Nanobody substitutions against a DUF6883 domain-containing protein

The target is a DUF6883 domain-containing protein from Methylobacteriaceae.

Target sequence: MSLDDQPTSWLIDQDKITKYLLNLTHRSGGPKPRFFLAFGFAIERPQILAHALASHPILNPPGRERTMPLGYPRLVFEGPLETPDGRAPQIRTVWQCEHPTEARFLTAVPLTR

Starting nanobody, numbered sequentially like the target: QVQLQESGGGLVQPGGSLRLSCAASGFFVVGGDMSWVRQAPGEGREWVSGIIGARATTDYADSVKGRFTIARDNVKNTLYLLMDSLKSDDTAVYYCAKHGRFGDLRDLSLYDSWGQGTQVTVSS

Predicted complex (target, then binder):
Amino acid sequence: MSLDDQPTSWLIDQDKITKYLLNLTHRSGGPKPRFFLAFGFAIERPQILAHALASHPILNPPGRERTMPLGYPRLVFEGPLETPDGRAPQIRTVWQCEHPTEARFLTAVPLTR
Amino acid sequence: QVQLQESGGGLVQPGGSLRLSCAASGFFVVGGDMSWVRQAPGEGREWVSGIIGARATTDYADSVKGRFTIARDNVKNTLYLLMDSLKSDDTAVYYCAKHGRFGDLRDLSLYDSWGQGTQVTVSS
Repeated sequence: MSLDDQPTSWLIDQDKITKYLLNLTHRSGGPKPRFFLAFGFAIERPQILAHALASHPILNPPGRERTMPLGYPRLVFEGPLETPDGRAPQIRTVWQCEHPTEARFLTAVPLTR
Repeated sequence: QVQLQESGGGLVQPGGSLRLSCAASGFFVVGGDMSWVRQAPGEGREWVSGIIGARATTDYADSVKGRFTIARDNVKNTLYLLMDSLKSDDTAVYYCAKHGRFGDLRDLSLYDSWGQGTQVTVSS
């Protein structure tokens, strides 16, 4: 996928950060909050994780498109995530393209190992 | 839910300055494409300035270039328009808008969320 075909907007709902990725008490969040907190993100400054996630596709092109049988296409990016502590762990970000130029954040998956 | 709420308008003398604010909720402004759009009395809507994505690339209409500055505060989740050297021609209701589709930033049909607007009046 060329850079000219990528979305220009990488939208992140506030709940994805505050109620899921940084919420230690989320019912189905699994190990993700502990992961992001360990790299220096904080629930009190959720915009820092949002900025890192919105930058991740731009810093790790070209991504991979996945066709979804019953839904919108997804874009998948893998590579280092900028973190407050500078360790830049490898993650996968997954985005849904409901519009040609706007991708909506679905999830982030640590890629340790 | 996406919500946009403008503030900071008012009456100002020619040559004066104002700062408009647009508080966003439901999404983080850092990832979005957003613009200021104005509408003078009896006129259509006119695109003023825009800011694009996490790269924060800015663009301006020729009529405001060098006088207006678009900025965003990711901590407050707020878009700003700093207006300097105001002229009577700048009198309008100013709207904050979120772009929803790829295309010309100046094509207003491509915006999917709008604020209620704030009045700016420039008169002596």

Every structure and outcome here is a computed prediction, and none comes from measurement.

1. What does Phe102Gly in the nanobody's CDR3 do? It is predicted to strengthen binding and becomes the incumbent. The ring's packing against target Thr8 and Thr101 disappears, as does the contact of framework Val75 with target Gln47, but the backbone hydrogen bond to Thr101 survives. Backbone freedom may matter more here than side-chain contact.

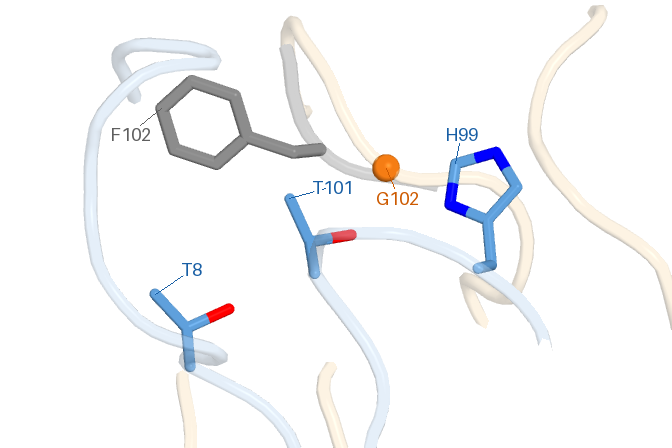
Phe102Gly beside target Thr8, His99 and Thr101, with the old side chain gray, the new residue orange and the target blue. Here and below, any dashes link polar atoms that lie close in one sampled model; a bond that most other predictions lack is treated as absent in the text.

2. How does Gly102Asn compare? It is a poorer predicted binder, so glycine stays. Asparagine keeps the backbone bond to target Thr101 and adds packing there, which suggests that accommodating a side chain costs more than the contact returns.

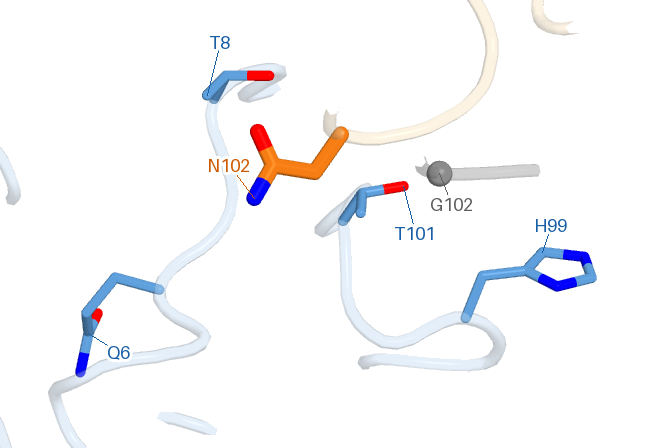
Gly102Asn near target Gln6, Thr8, His99 and Thr101.

3. What follows from Phe28Arg in CDR1? It is expected to hurt binding greatly and is dropped. Phenylalanine pairs its backbone with target Ile12 and nestles among Ile12, Asp13, Gln14, Ile17, Pro46, Gln47 and Ala50. The arginine candidate cannot be placed reliably, perhaps because this partly nonpolar pocket does not suit a charge.

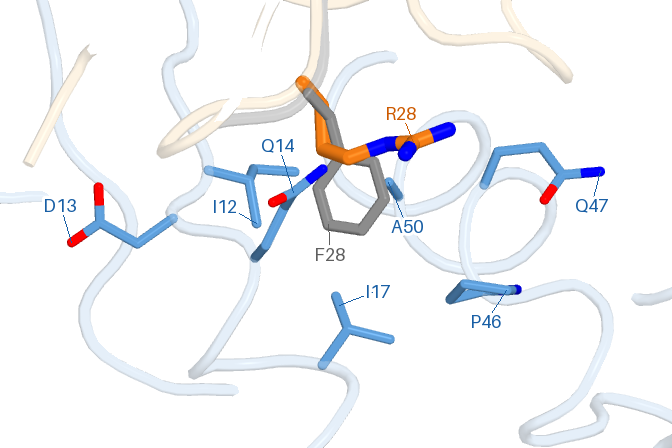
Phe28Arg laid onto the earlier pose, among target residues including Ile12, Ile17, Pro46 and Ala50.

4. Does Gly100Tyr in CDR3 help or hurt? It is predicted to diminish binding, and the incumbent stands. Glycine only brushes target His99 and Glu102, whereas tyrosine rests against His99, and binder Asp112 no longer lies near the like-charged Glu102. Both changes look favorable, so the contacts do not explain the result.

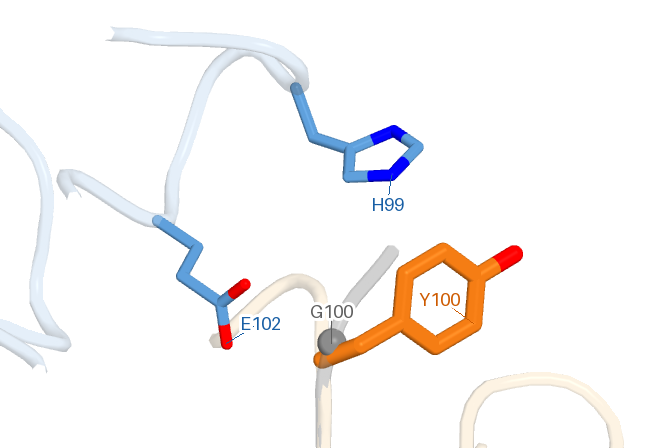
Gly100Tyr beside target His99 and Glu102.

5. What about Gly103Tyr, farther along CDR3? This candidate is a better predicted binder and takes over. Glycine hardly reaches target Thr101, while tyrosine lies against both Pro100 and Thr101. Aromatic rings often sit well on proline, which may account for the gain.

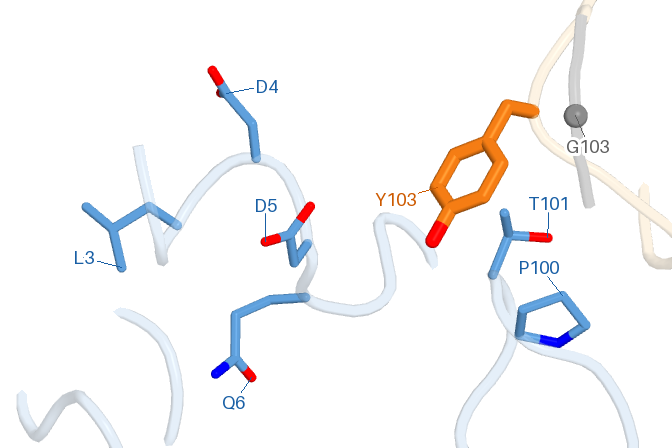
Gly103Tyr with target Pro100, Thr101 and the stretch from Leu3 to Gln6.

6. How does Val30Leu in CDR1 fare? Predicted binding is about the same, so valine stays. Leucine retains the contacts with Ala50 and His51 on a target helix and also reaches Gln47. Valine apparently covers the useful surface already.

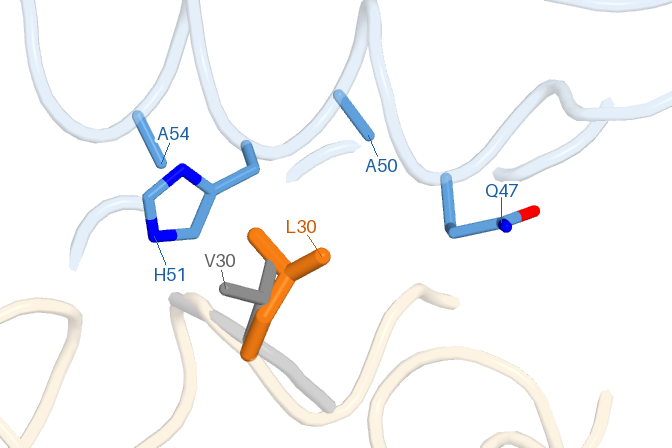
Val30Leu against target Gln47, Ala50, His51 and Ala54.

7. What is the effect of Ala54Val in the binder's CDR2? It is predicted to boost binding and is kept. Alanine meets the target's own Ala54, and valine extends that contact along the helix to Ile58, while binder Arg55 loses its packing there. A branched nonpolar side chain is plausibly the better partner for isoleucine.

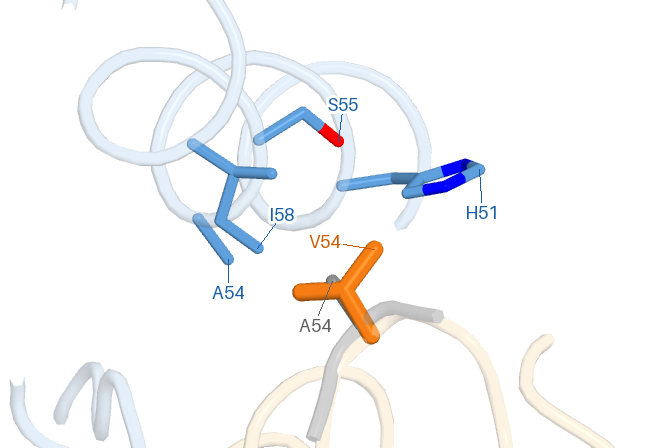
Binder Ala54Val facing target His51, Ala54, Ser55 and Ile58.

8. What happens with Gly31Asn in CDR1? It is predicted to weaken binding sharply and is discarded. The glycine backbone hydrogen-bonds to target Ser9 and to the backbone of Trp10, but the asparagine candidate has no dependable modelled placement. So close an approach to the target strand probably leaves little room for a side chain.

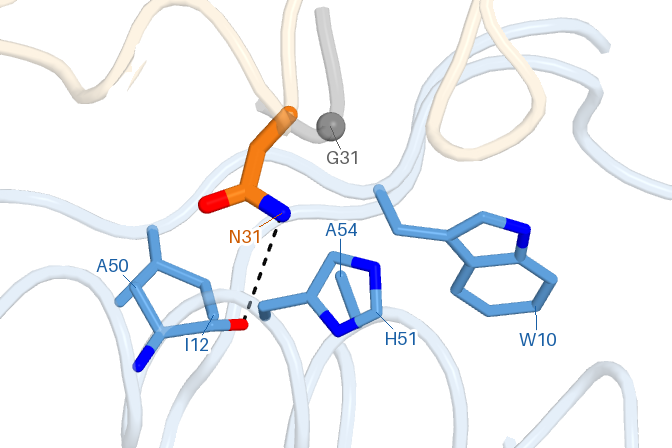
Gly31Asn among target Trp10, Ile12, Ala50, His51 and Ala54.

9. Where does Arg101Asn in CDR3 leave the design? It is a comparable predicted binder and is not adopted. Both residues lean on target His99, and asparagine adds a hydrogen bond to it. That bond may merely replace one made with water.

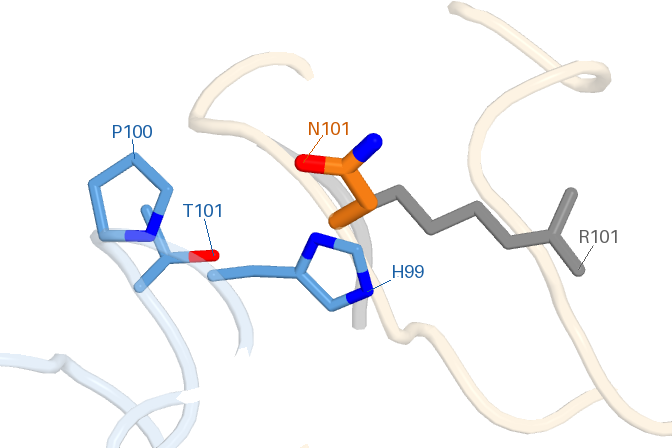
Arg101Asn near target His99, Pro100 and Thr101.

10. What does Phe27Leu do in CDR1? It is expected neither to help nor to hurt, and phenylalanine remains. Leucine still touches target Leu11 and gains Asp13, while binder Gly31 loses its bond to target Ser9. These changes may offset each other, and an aromatic ring seems unnecessary here.

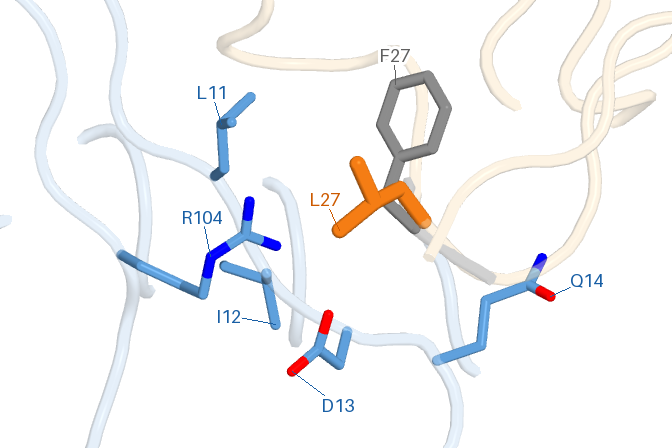
Phe27Leu with target Leu11 through Gln14 and Arg104.

11. How does Gly32Ala + Asp33Asn + Tyr103Ser, spanning CDR1 and CDR3, compare? Predicted binding hardly moves, so none is retained. Binder position 32 still only grazes target Ser9 and Leu11. Asn33 keeps the hydrogen bond to target Thr8 and the contact with Ser9, but loses packing against Thr8. Ser103 gives up target Pro100 and scarcely meets Thr101. The individual effects cannot be separated from this candidate alone.

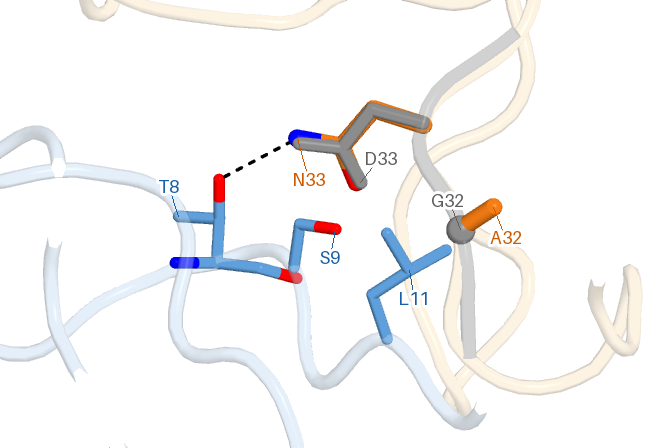
Gly32Ala + Asp33Asn beside target Thr8, Ser9 and Leu11.

12. And Asp33Asn alone? It leaves predicted binding essentially unchanged, and the incumbent holds. The hydrogen bond to target Thr8 persists without the packing against Thr8 and Ser9, while binder Tyr103 gains contact with Thr8 and a bond to the backbone of target Asp4. The negative charge appears dispensable.

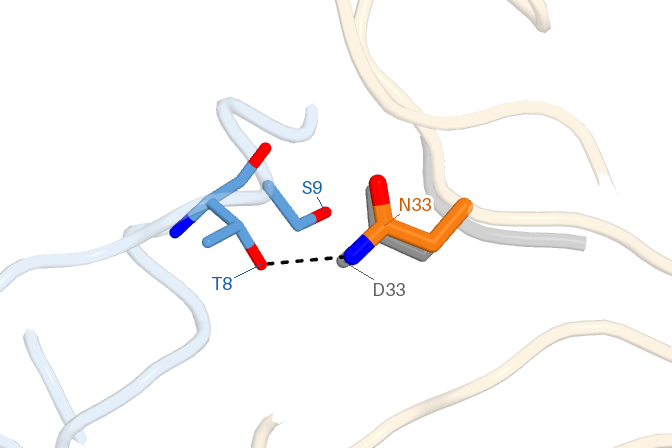
Asp33Asn beside target Thr8 and Ser9.

13. What comes of Arg101Leu in CDR3? The substitution is predicted to be neutral and is set aside. Leucine rests on target His99 as arginine does, so this contact seems indifferent to whether the side chain is charged, polar or nonpolar.

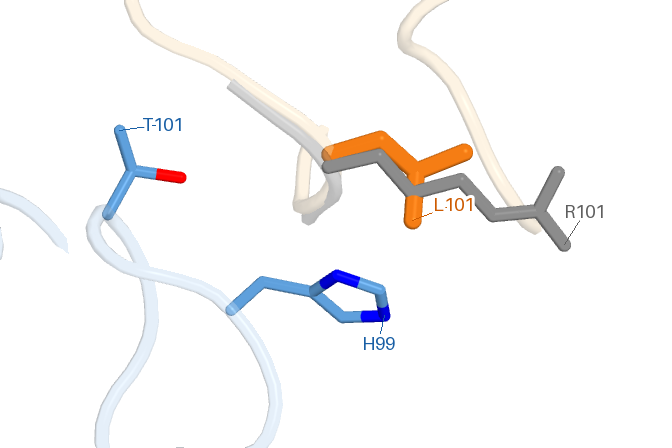
Arg101Leu near target His99 and Thr101.

14. How does Tyr103Leu fare in the same loop? It is a similar predicted binder, and tyrosine stays. Leucine holds on to target Thr101 but loses Pro100. Together with the serine-containing candidate, this suggests that tyrosine's advantage over glycine does not depend strictly on a ring meeting proline.

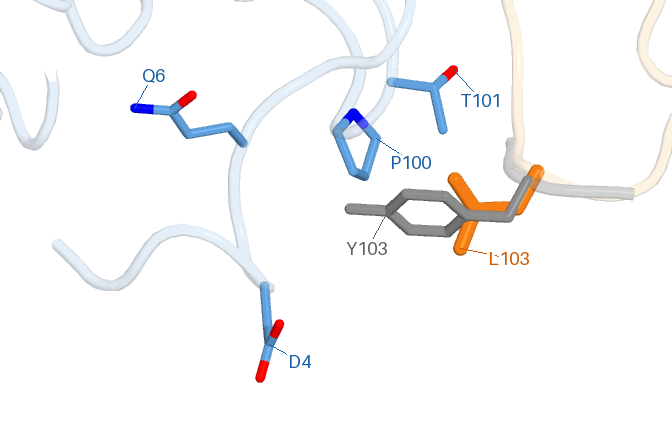
Tyr103Leu with target Asp4, Gln6, Pro100 and Thr101.

15. Does Gly102Leu in CDR3 help or hurt? It is expected to hurt and is rejected. Leucine preserves the backbone bond to target Thr101 and reaches Thr8, as the starting phenylalanine does. Again, added contact seems unable to make up for losing glycine's small size or flexibility.

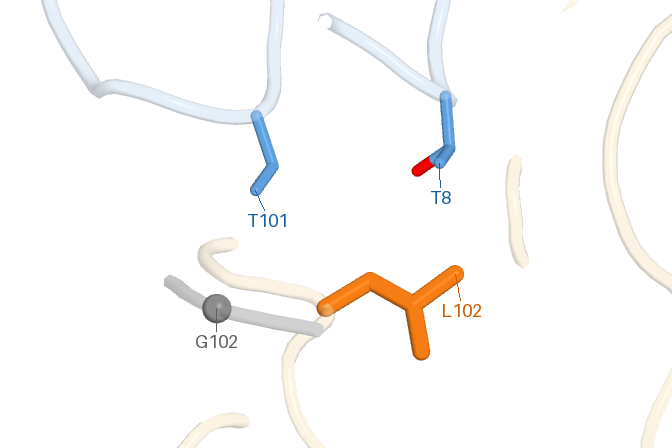
Gly102Leu near target Thr8 and Thr101, with the old binder laid onto the new pose.

16. What results from Asp33Asn + Thr57Pro + Arg101Gly, one in each CDR? The combination is predicted to strengthen binding and becomes the incumbent. Asn33 retains the bond to target Thr8 and the contact with Ser9, though not the packing against Thr8. Position 57 has no lasting target contact before or after. Gly101 exchanges packing against target His99 for light contact along His99 to Glu102, and binder Gly102 gains a backbone bond to the backbone of target Pro100. A more flexible CDR3 may fit this loop better, or proline may stiffen CDR2, but no single substitution can take the credit.

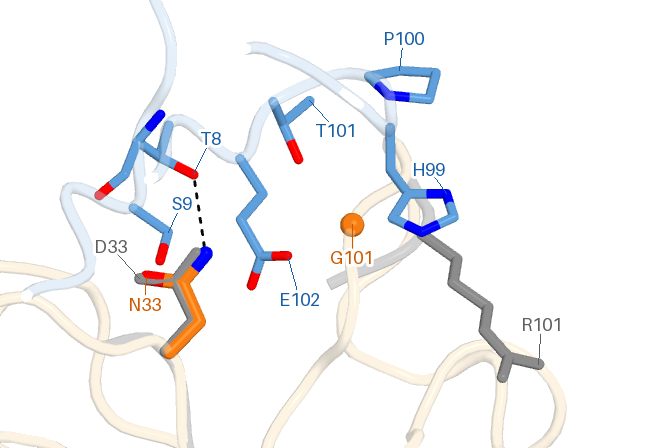
Asp33Asn + Arg101Gly with target Thr8, Ser9 and His99 through Glu102.

17. What does Gly102Val do in this new setting? It is predicted to diminish binding, so glycine remains. The bond to target Thr101 survives, but target Pro100 loses both its backbone bond and its contact with binder Tyr103. New hydrogen bonds from Gly101 to target Thr101 and from Tyr103 to target Asp4 apparently do not compensate. Branched valine may restrict the loop's shape.

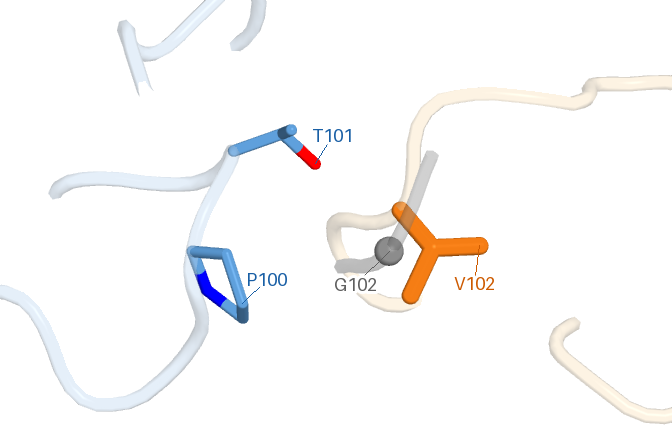
Gly102Val beside target Pro100 and Thr101.

18. How does Arg55Phe + Lys98Ala + Tyr103Thr, across CDR2 and CDR3, compare? It is a far poorer predicted binder and is not kept. Phe55 settles against target Ile58, which arginine only skims. Ala98 loses lysine's salt bridge to target Glu102 and its contact with Leu11, though it also removes a like charge near Arg104. Thr103 leaves target Pro100 and Thr101 for a faint touch on Thr8. Binder Val54 and His99 gain contacts with target His51 and Leu11 respectively, but the bonds from Gly31 to target Ser9 and from Gly102 to target Pro100 vanish. The lost salt bridge is a plausible cause, although no candidate isolates it.

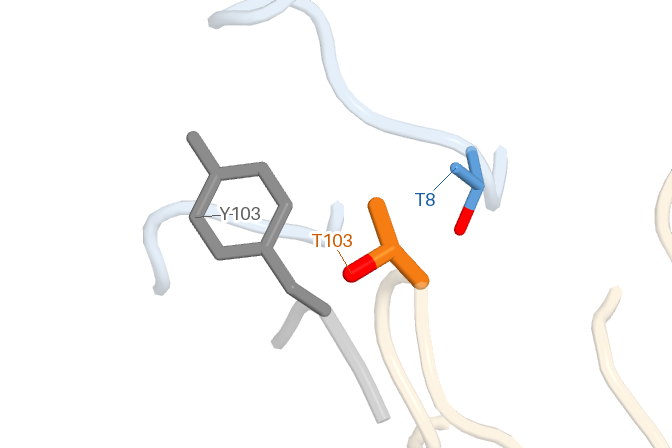
Tyr103Thr near target Thr8, with the old binder laid onto the new pose.

The best design overall is candidate 16, a far better predicted binder than the start, with a confidently modelled interface. It carries Asp33Asn + Ala54Val + Thr57Pro + Arg101Gly + Phe102Gly + Gly103Tyr.

Final sequence: QVQLQESGGGLVQPGGSLRLSCAASGFFVVGGNMSWVRQAPGEGREWVSGIIGVRAPTDYADSVKGRFTIARDNVKNTLYLLMDSLKSDDTAVYYCAKHGGGYDLRDLSLYDSWGQGTQVTVSS

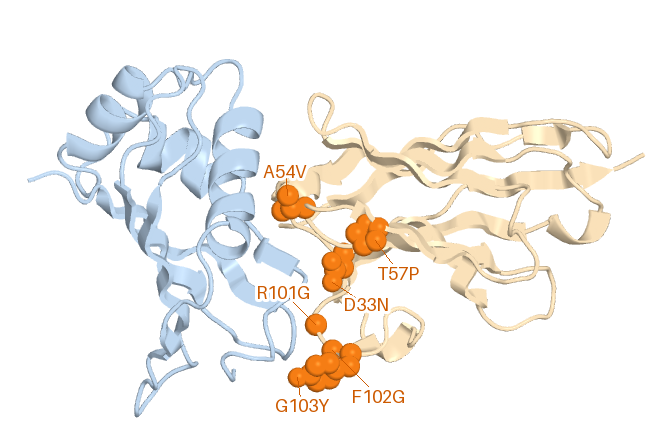
The final complex, with the target pale blue, the binder pale orange and side chains that differ from the start as orange spheres.

The predictions favor a binder anchored through CDR1, with Phe28 in the pocket around target Ile12, Ile17 and Ala50, and with backbone hydrogen bonds from Gly26, Phe28 and Gly31. Nonpolar side chains suit binder positions 27 and 30, and either aspartate or asparagine at 33 can bond to target Thr8. In CDR2, valine is preferred to alanine at 54. In CDR3, the predictions favor glycine at 100 and 102, tyrosine or leucine at 103 and, less certainly, Lys98 opposite target Glu102. Position 101 is tolerant, and Gly101 and Pro57 are supported only as part of a combination. The changes to avoid are arginine at 28, asparagine at 31, tyrosine at 100 and any of the tested side chains at 102, even where they add contact.